Mutations in a minibinder against an Actinomycetes DUF3253 protein

Target, a DUF3253 domain-containing protein from Actinomycetes (possibly one domain of it): MPSGAAPEARWCSGACRRAKLTSLDRELESRLRERLATLSASVTLCPSEIARQVGSDGDGHGDWRELMEPTRRAARRLVAEGVAEITQRGAVVDPSTARGPIRIRPAR

Starting binder, 77 residues: QSYSYREIRDWFEDDARDFPDYPALERMFDRVRSRRDADRALAEFRRRYGGVPGARELEDDLLFIFFEVADYKRRNR

Predicted starting complex, target first:
């Protein structure tokens, strides 16, 4: 009988859900990374470009608009890696506190 | 994230206030009540202003703003 394992395993239901969402998050991040690698340093892109691309490549299960927030999260991970910057109105912003429309560009 | 109407309106004003045809943009914003309305408004913006310098950058912001106001109005109907 499994005893003492439940609290340690423990946060698995969260991990299981994160693993499912992580698959989609990985795809969005990979596409964003690929796109950023082809941009000149002064060019920005809107998250909707990635959301539409991934949404159109899928089976049509979801509205590409539902991918906007996951794409913004992917952009924040790429900022943490040092490969991207997030801007608002032309200024680099702190990804963790930014609210409103953003743009994404390769890190300088 | 769930944004208030005031935040969404402020983002719109910040981007749109200096646009030469601001009254048209304000009417587009005010008419958005659904995601279909947002799509129509963005298509109208692109059709009317797609050749204007800077319009593409504005359209990118309006895409976020119009869909957020559409979602706000859906939640609050």
């Amino acid at each position: 009988m499994p005893s003492g394992a439940a609290p340690e395993a423990r946060w698995c239901s969260g991990a299981c859900r994160r693993a499912k969402l992580t698959s989609l998050d990985r795809e969005l991040e990979s596409r964003l990374r690929e796109r950023l690698a082809t941009l000149s340093a002064s060019v920005t892109l809107c998250p909707s470009e990635i959301a539409r691309q991934v949404g159109s490549d899928g089976d049509g299960h979801g509205d590409w608009r539902e991918l906007m927030e996951p794409t913004r999260r992917a952009a924040r991970r790429l900022v943490a890696e040092g490969v991207a910057e997030i801007t608002q109105r032309g200024a680099v912003v702190d990804p963790s506190t930014a609210r409103g429309p953003i743009r994404i560009r390769p890190a300088r | 994230q769930s944004y208030s109407y005031r935040e969404i309106r402020d983002w719109f004003e910040d981007d749109a206030r200096d646009f030469p045809d601001y009254p048209a943009l304000e009417r587009m914003f005010d008419r958005v009540r659904s995601r279909r309305d947002a799509d129509r408004a963005l298509a109208e913006f692109r059709r009317r202003y797609g050749g204007v310098p800077g319009a593409r950058e504005l359209e990118d912001d309006l895409l976020f703003i119009f869909f957020e106001v559409a979602d706000y109005k859906r939640r609050n109907r």

The site combined an arginine-rich loop region of the target with a neighboring helical surface. Binder helix 1 lay along the target's Arg89, Arg99, Gly100 and Pro101. Helix 4 reached from the target's Pro101 and Arg103 across to Ser48, Trp64, Arg65 and Arg72, and helix 3 faced the target's Asp63, Arg65 and Glu66.

All structures and binding outcomes here came from computation, not measurement. Each design was made from, and compared with, the best so far, called the working design. Mutations always refer to the binder.

1. Arg35→Asp/Asp39→Ala lowered predicted affinity and was not kept. In helix 3, Arg35 had formed salt bridges with the target's Asp63 and Glu66 and rested against its Arg65, which also paired with binder Asp39. The mutant had no reliable pose. An acid facing acids and the loss of a partner for target Arg65 were both plausible causes.

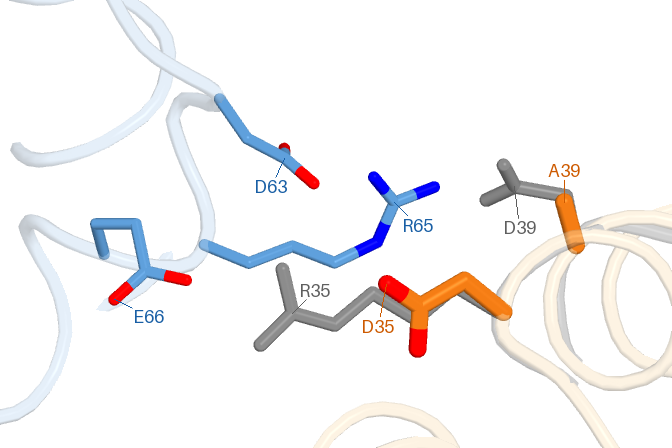
Arg35→Asp/Asp39→Ala on the earlier pose near target Asp63, Arg65 and Glu66, with old side chains gray, new ones orange and target residues blue. These views use one predicted model apiece and draw its polar contacts as dashes; the text follows the consensus of the predictions, so the two can differ.

2. With Phe64→Leu, computed binding went down, and the starting sequence remained the working design. The ring in helix 4 had packed against the target's Arg72, Gly100 and Pro101. The leucine mutant could not be placed with confidence, but a smaller side chain without a flat face probably covered that surface less well.

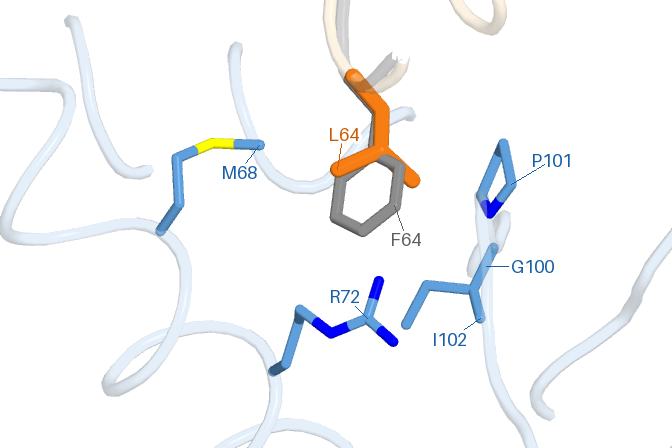
Phe64→Leu superimposed on the earlier pose, beside target Arg72, Gly100 and Pro101.

3. Arg35→Trp/Asp39→Met/Phe64→Arg was predicted to be damaging and was dropped. It removed the charged groups that paired helix 3 with the target and put a positive charge where the ring had touched target Arg72. Repulsion there was a reasonable suspicion, though three simultaneous mutations and an uncertain pose left the cause open.

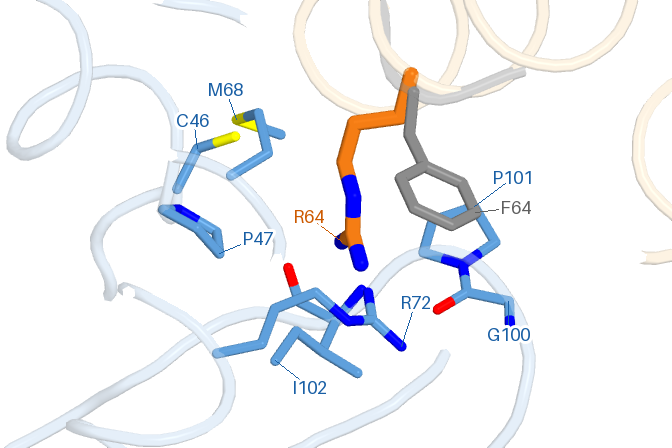
Phe64→Arg on the earlier pose, with target Met68, Arg72, Gly100 and Pro101.

4. The predicted effect of Leu63→Arg/Phe64→Tyr was negative, so it too was discarded. Leu63 in helix 4 had lain against the target's Ser48 and Trp64, and no dependable pose emerged for the mutant. Tyrosine preserved the ring at 64, whereas arginine brought positive charge near target Arg52. That made Arg63 the likelier culprit, although it was not tested alone.

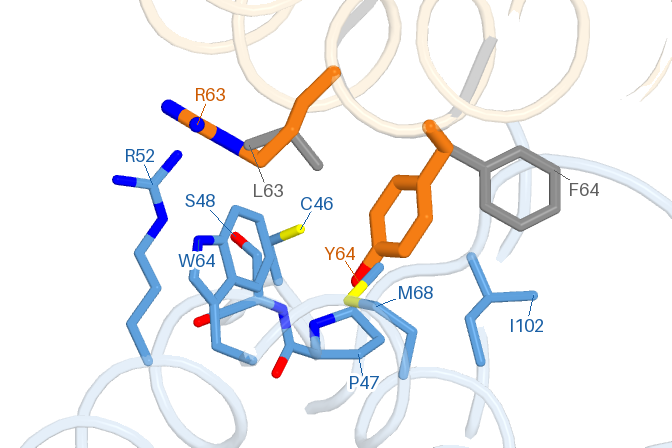
Leu63→Arg/Phe64→Tyr overlaid on the earlier pose, near target Ser48, Arg52, Trp64 and Met68.

5. Asp15→Tyr raised predicted affinity greatly and became the working design. The aspartate in helix 1 had made a salt bridge with target Arg89, while the tyrosine packed against both that arginine and target Pro101. Aromatic rings lie well against arginine and proline side chains, and this broader contact apparently outweighed an ion pair that had to compete with water.

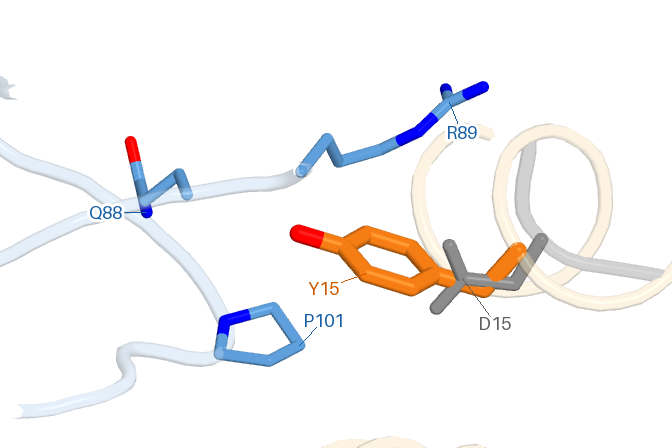
Asp15→Tyr beside target Gln88, Arg89 and Pro101.

6. Leu63→Ile was predicted to be tolerated, with no gain, and was not adopted. Leucine in the working design touched the target's Ser48, Trp64 and Met68, and isoleucine reached only Ser48 and Trp64. The exact hydrophobic shape at this position seemed to matter little.

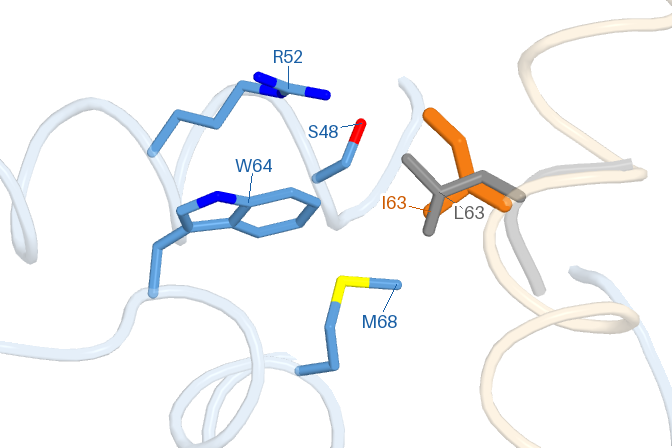
Leu63→Ile among target Ser48, Arg52, Trp64 and Met68.

7. Computed binding fell sharply with Asp61→Lys, which was rejected. This helix 4 aspartate had rested on target Pro101 and formed a salt bridge with target Arg103. The mutant's placement was uncertain, but a long, positively charged side chain was probably unwelcome so close to an arginine.

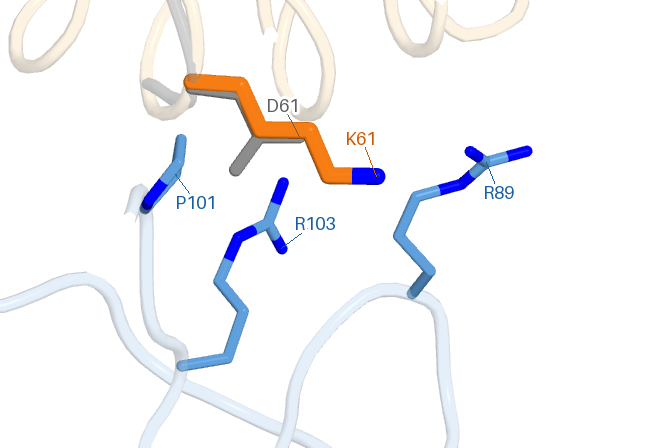
Asp61→Lys on the earlier pose, near target Arg89, Pro101 and Arg103.

8. Glu7→Asp left predicted affinity essentially unchanged, and Glu7 stayed. Both acids formed a salt bridge from helix 1 to target Arg99, whose flexible side chain could presumably accommodate the shorter partner.

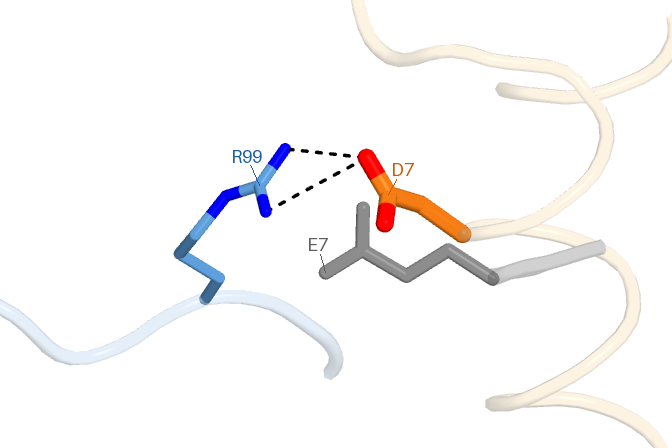
Asp and Glu compared for the Glu7→Asp mutation, opposite target Arg99.

9. Gln1→Glu/Tyr15→Gln/Phe67→Tyr was expected to reduce affinity severely and was set aside. Gln1, at the chain's start, had only grazed target Arg99. Tyr15 had packed on the target's Arg89 and Pro101, and Phe67 in helix 4 on its Arg65. No trustworthy pose remained. Losing the ring at 15 fitted design 5 as an explanation, but the other mutations could have contributed.

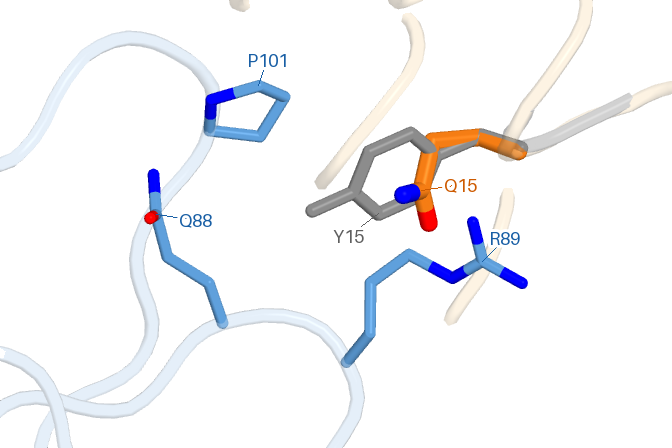
Tyr15→Gln superimposed on the earlier pose, with target Gln88, Arg89 and Pro101.

10. Predicted affinity was lower for Phe67→Leu, so phenylalanine was retained. The ring had leaned on target Arg65, whereas leucine made no consistent contact and the binder shifted on the target. A shorter, branched side chain may have lacked the reach to support this part of helix 4.

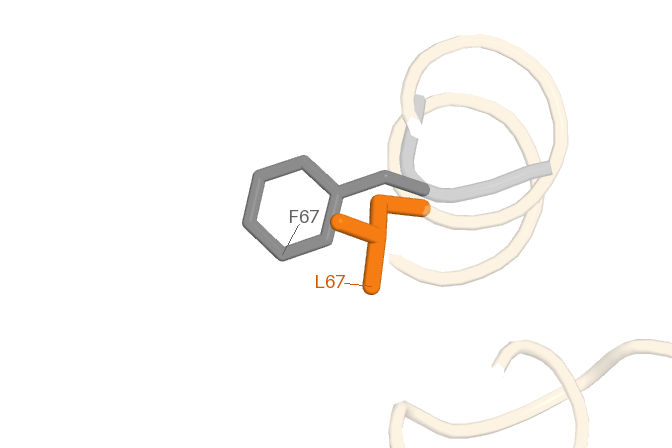
Phe67→Leu with the old binder laid onto the new pose, and no target residue near enough to draw.

11. Glu7→Arg/Phe64→Val/Ile65→Phe had a strongly negative predicted effect and was abandoned. Arg7 lost the salt bridge to target Arg99. Val64 still touched the target's Gly100 and Pro101 but no longer its Arg72, and Phe65 met target Pro101 as isoleucine had.

The binder also moved. Its Trp11 exchanged target Gly100 for Gln88, its Tyr15 left target Arg89, and its Glu57 lost a backbone hydrogen bond to target Arg103. Binder Arg46 and Arg56 came near target Arg65 and Arg52, respectively. Poorer packing and charge repulsion probably both counted, but no single mutation could be blamed.

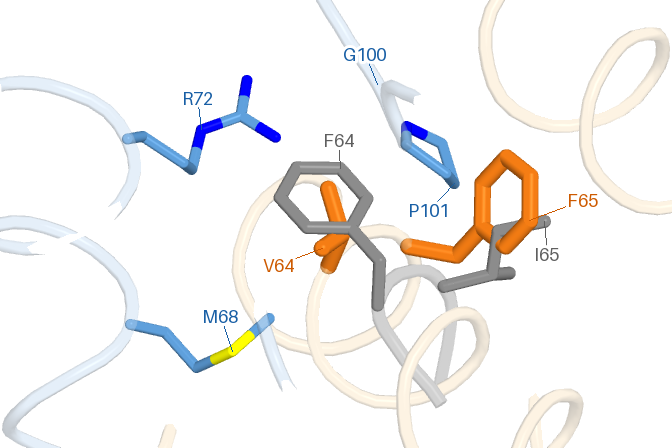
Phe64→Val/Ile65→Phe against target Met68, Arg72, Gly100 and Pro101.

12. Arg35→Ser/Leu63→Glu sent computed binding far up and became the new working design. Arg35 had by then only brushed the target's Asp63 and Glu66, and serine instead hydrogen-bonded to target Arg65. Glu63 gave up leucine's contact with target Met68 but stayed against target Trp64, adding a hydrogen bond to its Ser48 and a salt bridge to its Arg52.

Glutamate plausibly suited this partly polar patch because its carbon stem could pack while its tip met polar partners, though neither mutation was tested alone. The gain came despite the loss of binder Asp39's salt bridge to target Arg65, and of the polar links from binder Glu57 and Asp61 to target Arg103.

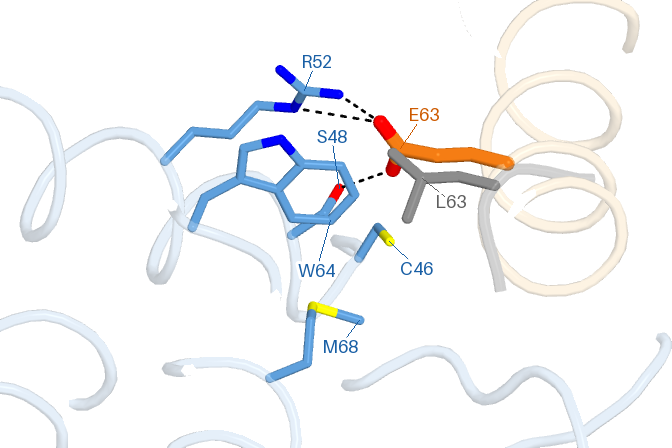
Leu63→Glu among target Ser48, Arg52, Trp64 and Met68.

13. Phe67→Met made no appreciable difference to computed binding and was not taken forward at this step. Methionine kept phenylalanine's contacts with the target's Trp64 and Arg65 and added its Met68, while binder Asp39 paired with target Arg65 again. The long, flexible side chain seemed able to stand in for the ring where leucine, in an earlier background, had not.

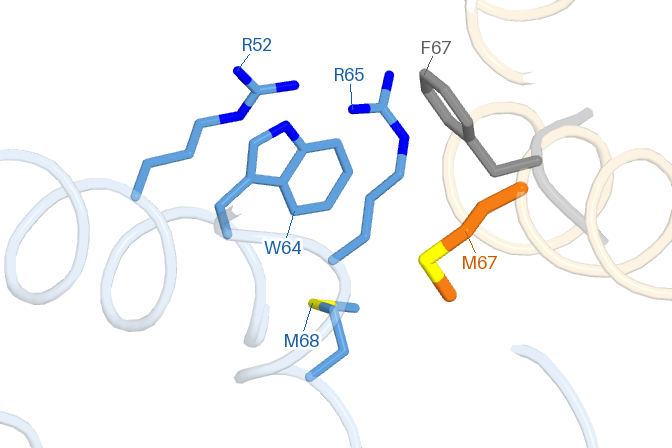
Phe67→Met next to target Trp64, Arg65 and Met68.

14. The predicted effect of Arg40→Ala was neutral, and the working design stood. Neither side chain made steady contact with the target from this helix 3 position, so removing a positive charge here apparently offered nothing.

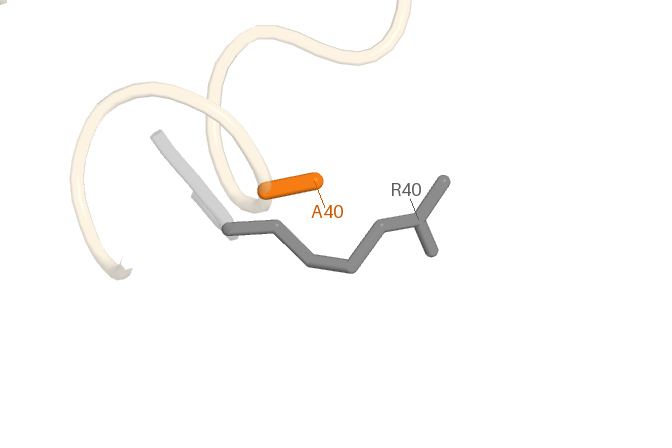
Arg40→Ala, with no target residue close enough to be shown.

15. For Gln1→Leu/Tyr15→Lys/Arg17→Ala, predicted affinity was much lower, and none of the three was kept. Gln1 had scarcely touched target Glu69, and Arg17 in helix 1 had sat near the like-charged target Arg89. Tyr15 had packed on the target's Arg89 and Pro101 and hydrogen-bonded to that proline's backbone. The mutant lacked a credible pose. Replacing the ring with a positive charge beside an arginine was the likeliest cause, although it was not isolated.

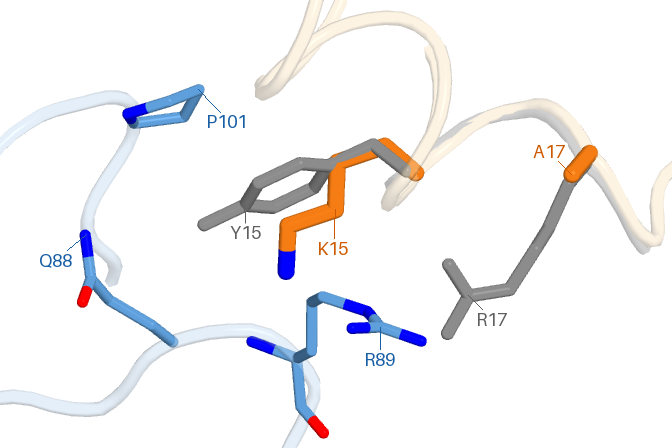
Tyr15→Lys overlaid on the earlier pose, near target Gln88, Arg89 and Pro101.

16. Pro23→Ala/Phe64→Tyr/Phe67→Met was predicted to be advantageous and became the working design. Position 23 in helix 2 had no steady target contact before or after. Tyr64 kept the packing on the target's Arg72, Gly100 and Pro101, Met67 kept that on its Trp64 and Arg65, and both added target Met68. Elsewhere, binder Asp14 gained a salt bridge to target Arg89, and binder Ser35 packed on target Arg65 as Asp39 paired with it again.

Since Met67 alone had been neutral, the gain presumably involved fuller packing by Tyr64, an effect of Ala23 on the binder's own helix, or the combination. The result also strengthened the suspicion against Arg63 in design 4.

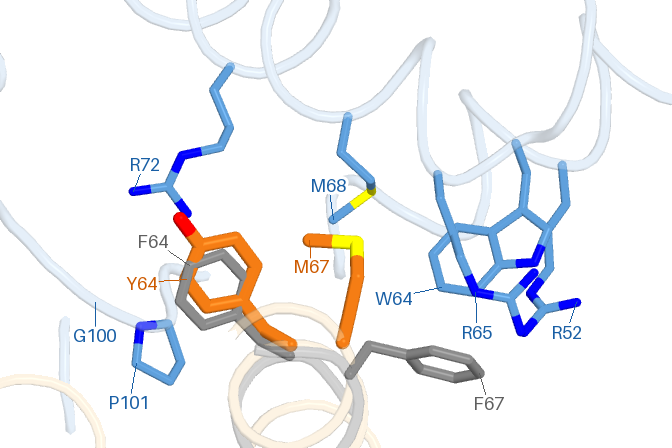
Phe64→Tyr/Phe67→Met against target Trp64, Arg65, Met68, Arg72, Gly100 and Pro101.

17. Computed binding held level with Tyr15→Phe, and tyrosine was kept. Phenylalanine could not hydrogen-bond to the backbone of target Pro101, but it still packed on the target's Arg89 and Pro101 and also touched its Gln88. Binder Ser35 lost its packing on target Arg65. The ring, more than the hydroxyl, appeared to be what position 15 supplied.

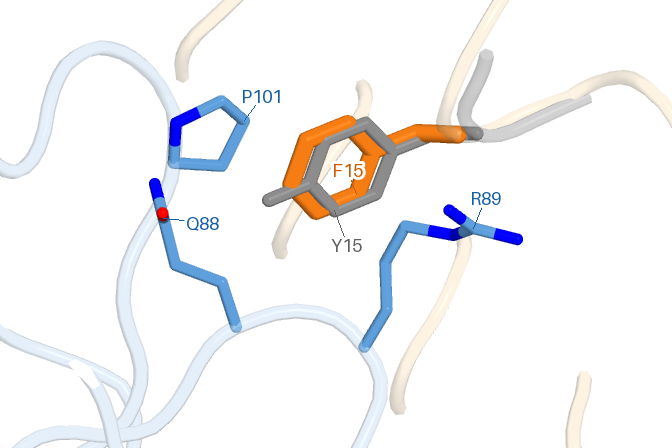
Tyr15→Phe beside target Gln88, Arg89 and Pro101.

18. Tyr15→Phe/Arg17→Gln/Asp61→Ser was predicted to be tolerated without improvement and was not adopted. Phe15 again kept the ring's packing without the hydrogen bond. Gln17 removed a like charge near target Arg89 and only skimmed that residue. Ser61 stayed on target Pro101, and binder Glu57 gained a salt bridge to target Arg103. The acid at 61 thus looked dispensable here, suggesting that design 7 suffered more from adding lysine than from losing aspartate.

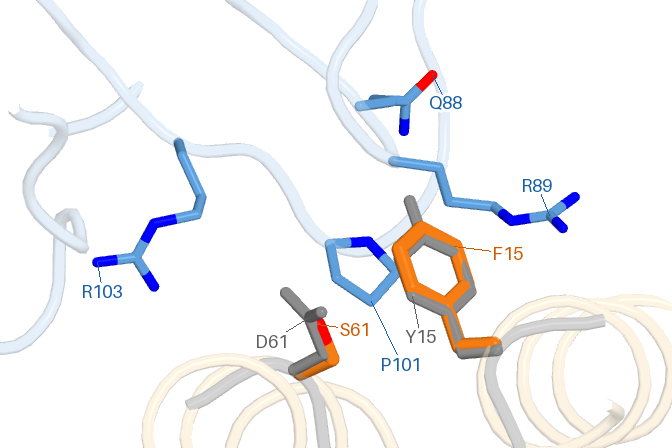
Tyr15→Phe/Asp61→Ser near target Gln88, Arg89, Pro101 and Arg103.

Design 16 was the best overall, with a confidently modelled interface and much higher predicted affinity than the start. It carried Asp15→Tyr/Pro23→Ala/Arg35→Ser/Leu63→Glu/Phe64→Tyr/Phe67→Met.

Final binder: QSYSYREIRDWFEDYARDFPDYAALERMFDRVRSSRDADRALAEFRRRYGGVPGARELEDDLEYIFMEVADYKRRNR

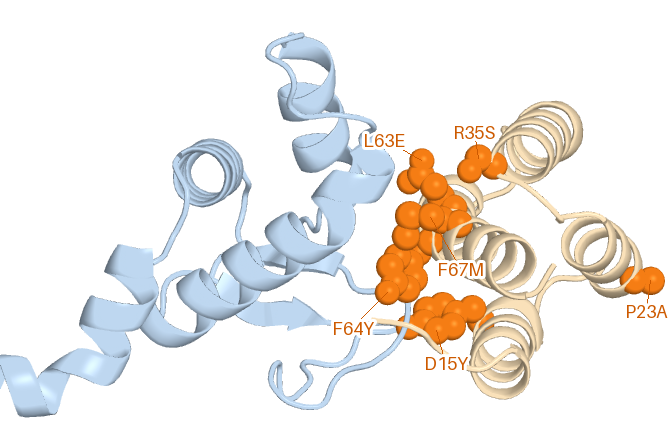
The whole final complex, with the target pale blue, the binder pale orange and side chains that differ from the start as orange spheres.

For this target, the predictions favored aromatic packing around its Gly100 and Pro101. Binder position 15 did best with Tyr or Phe against the target's Arg89 and Pro101, and position 64 with a ring reaching its Arg72. Binder Trp11 and Ile65 completed this patch, though neither was varied alone. Position 67 accepted Phe or Met against the target's Trp64 and Arg65.

Around that core, the predictions favored acidic or small polar partners for the target's arginines: Glu or Asp at binder position 7 for Arg99, and, as a pair, Glu63 for Ser48 and Arg52 with Ser35 for Arg65. Binder Asp14, Asp39 and Asp60 made further modelled salt bridges to target Arg89, Arg65 and Arg103, respectively.

The predictions disfavored leucine at binder positions 64 and 67, and lysine at 61. Every design with a new positive charge at 7, 15, 63 or 64 also had lower predicted affinity, although each carried other mutations. Adding acid was not a universal answer either, since at position 15 an aromatic ring was predicted to serve far better than a salt bridge.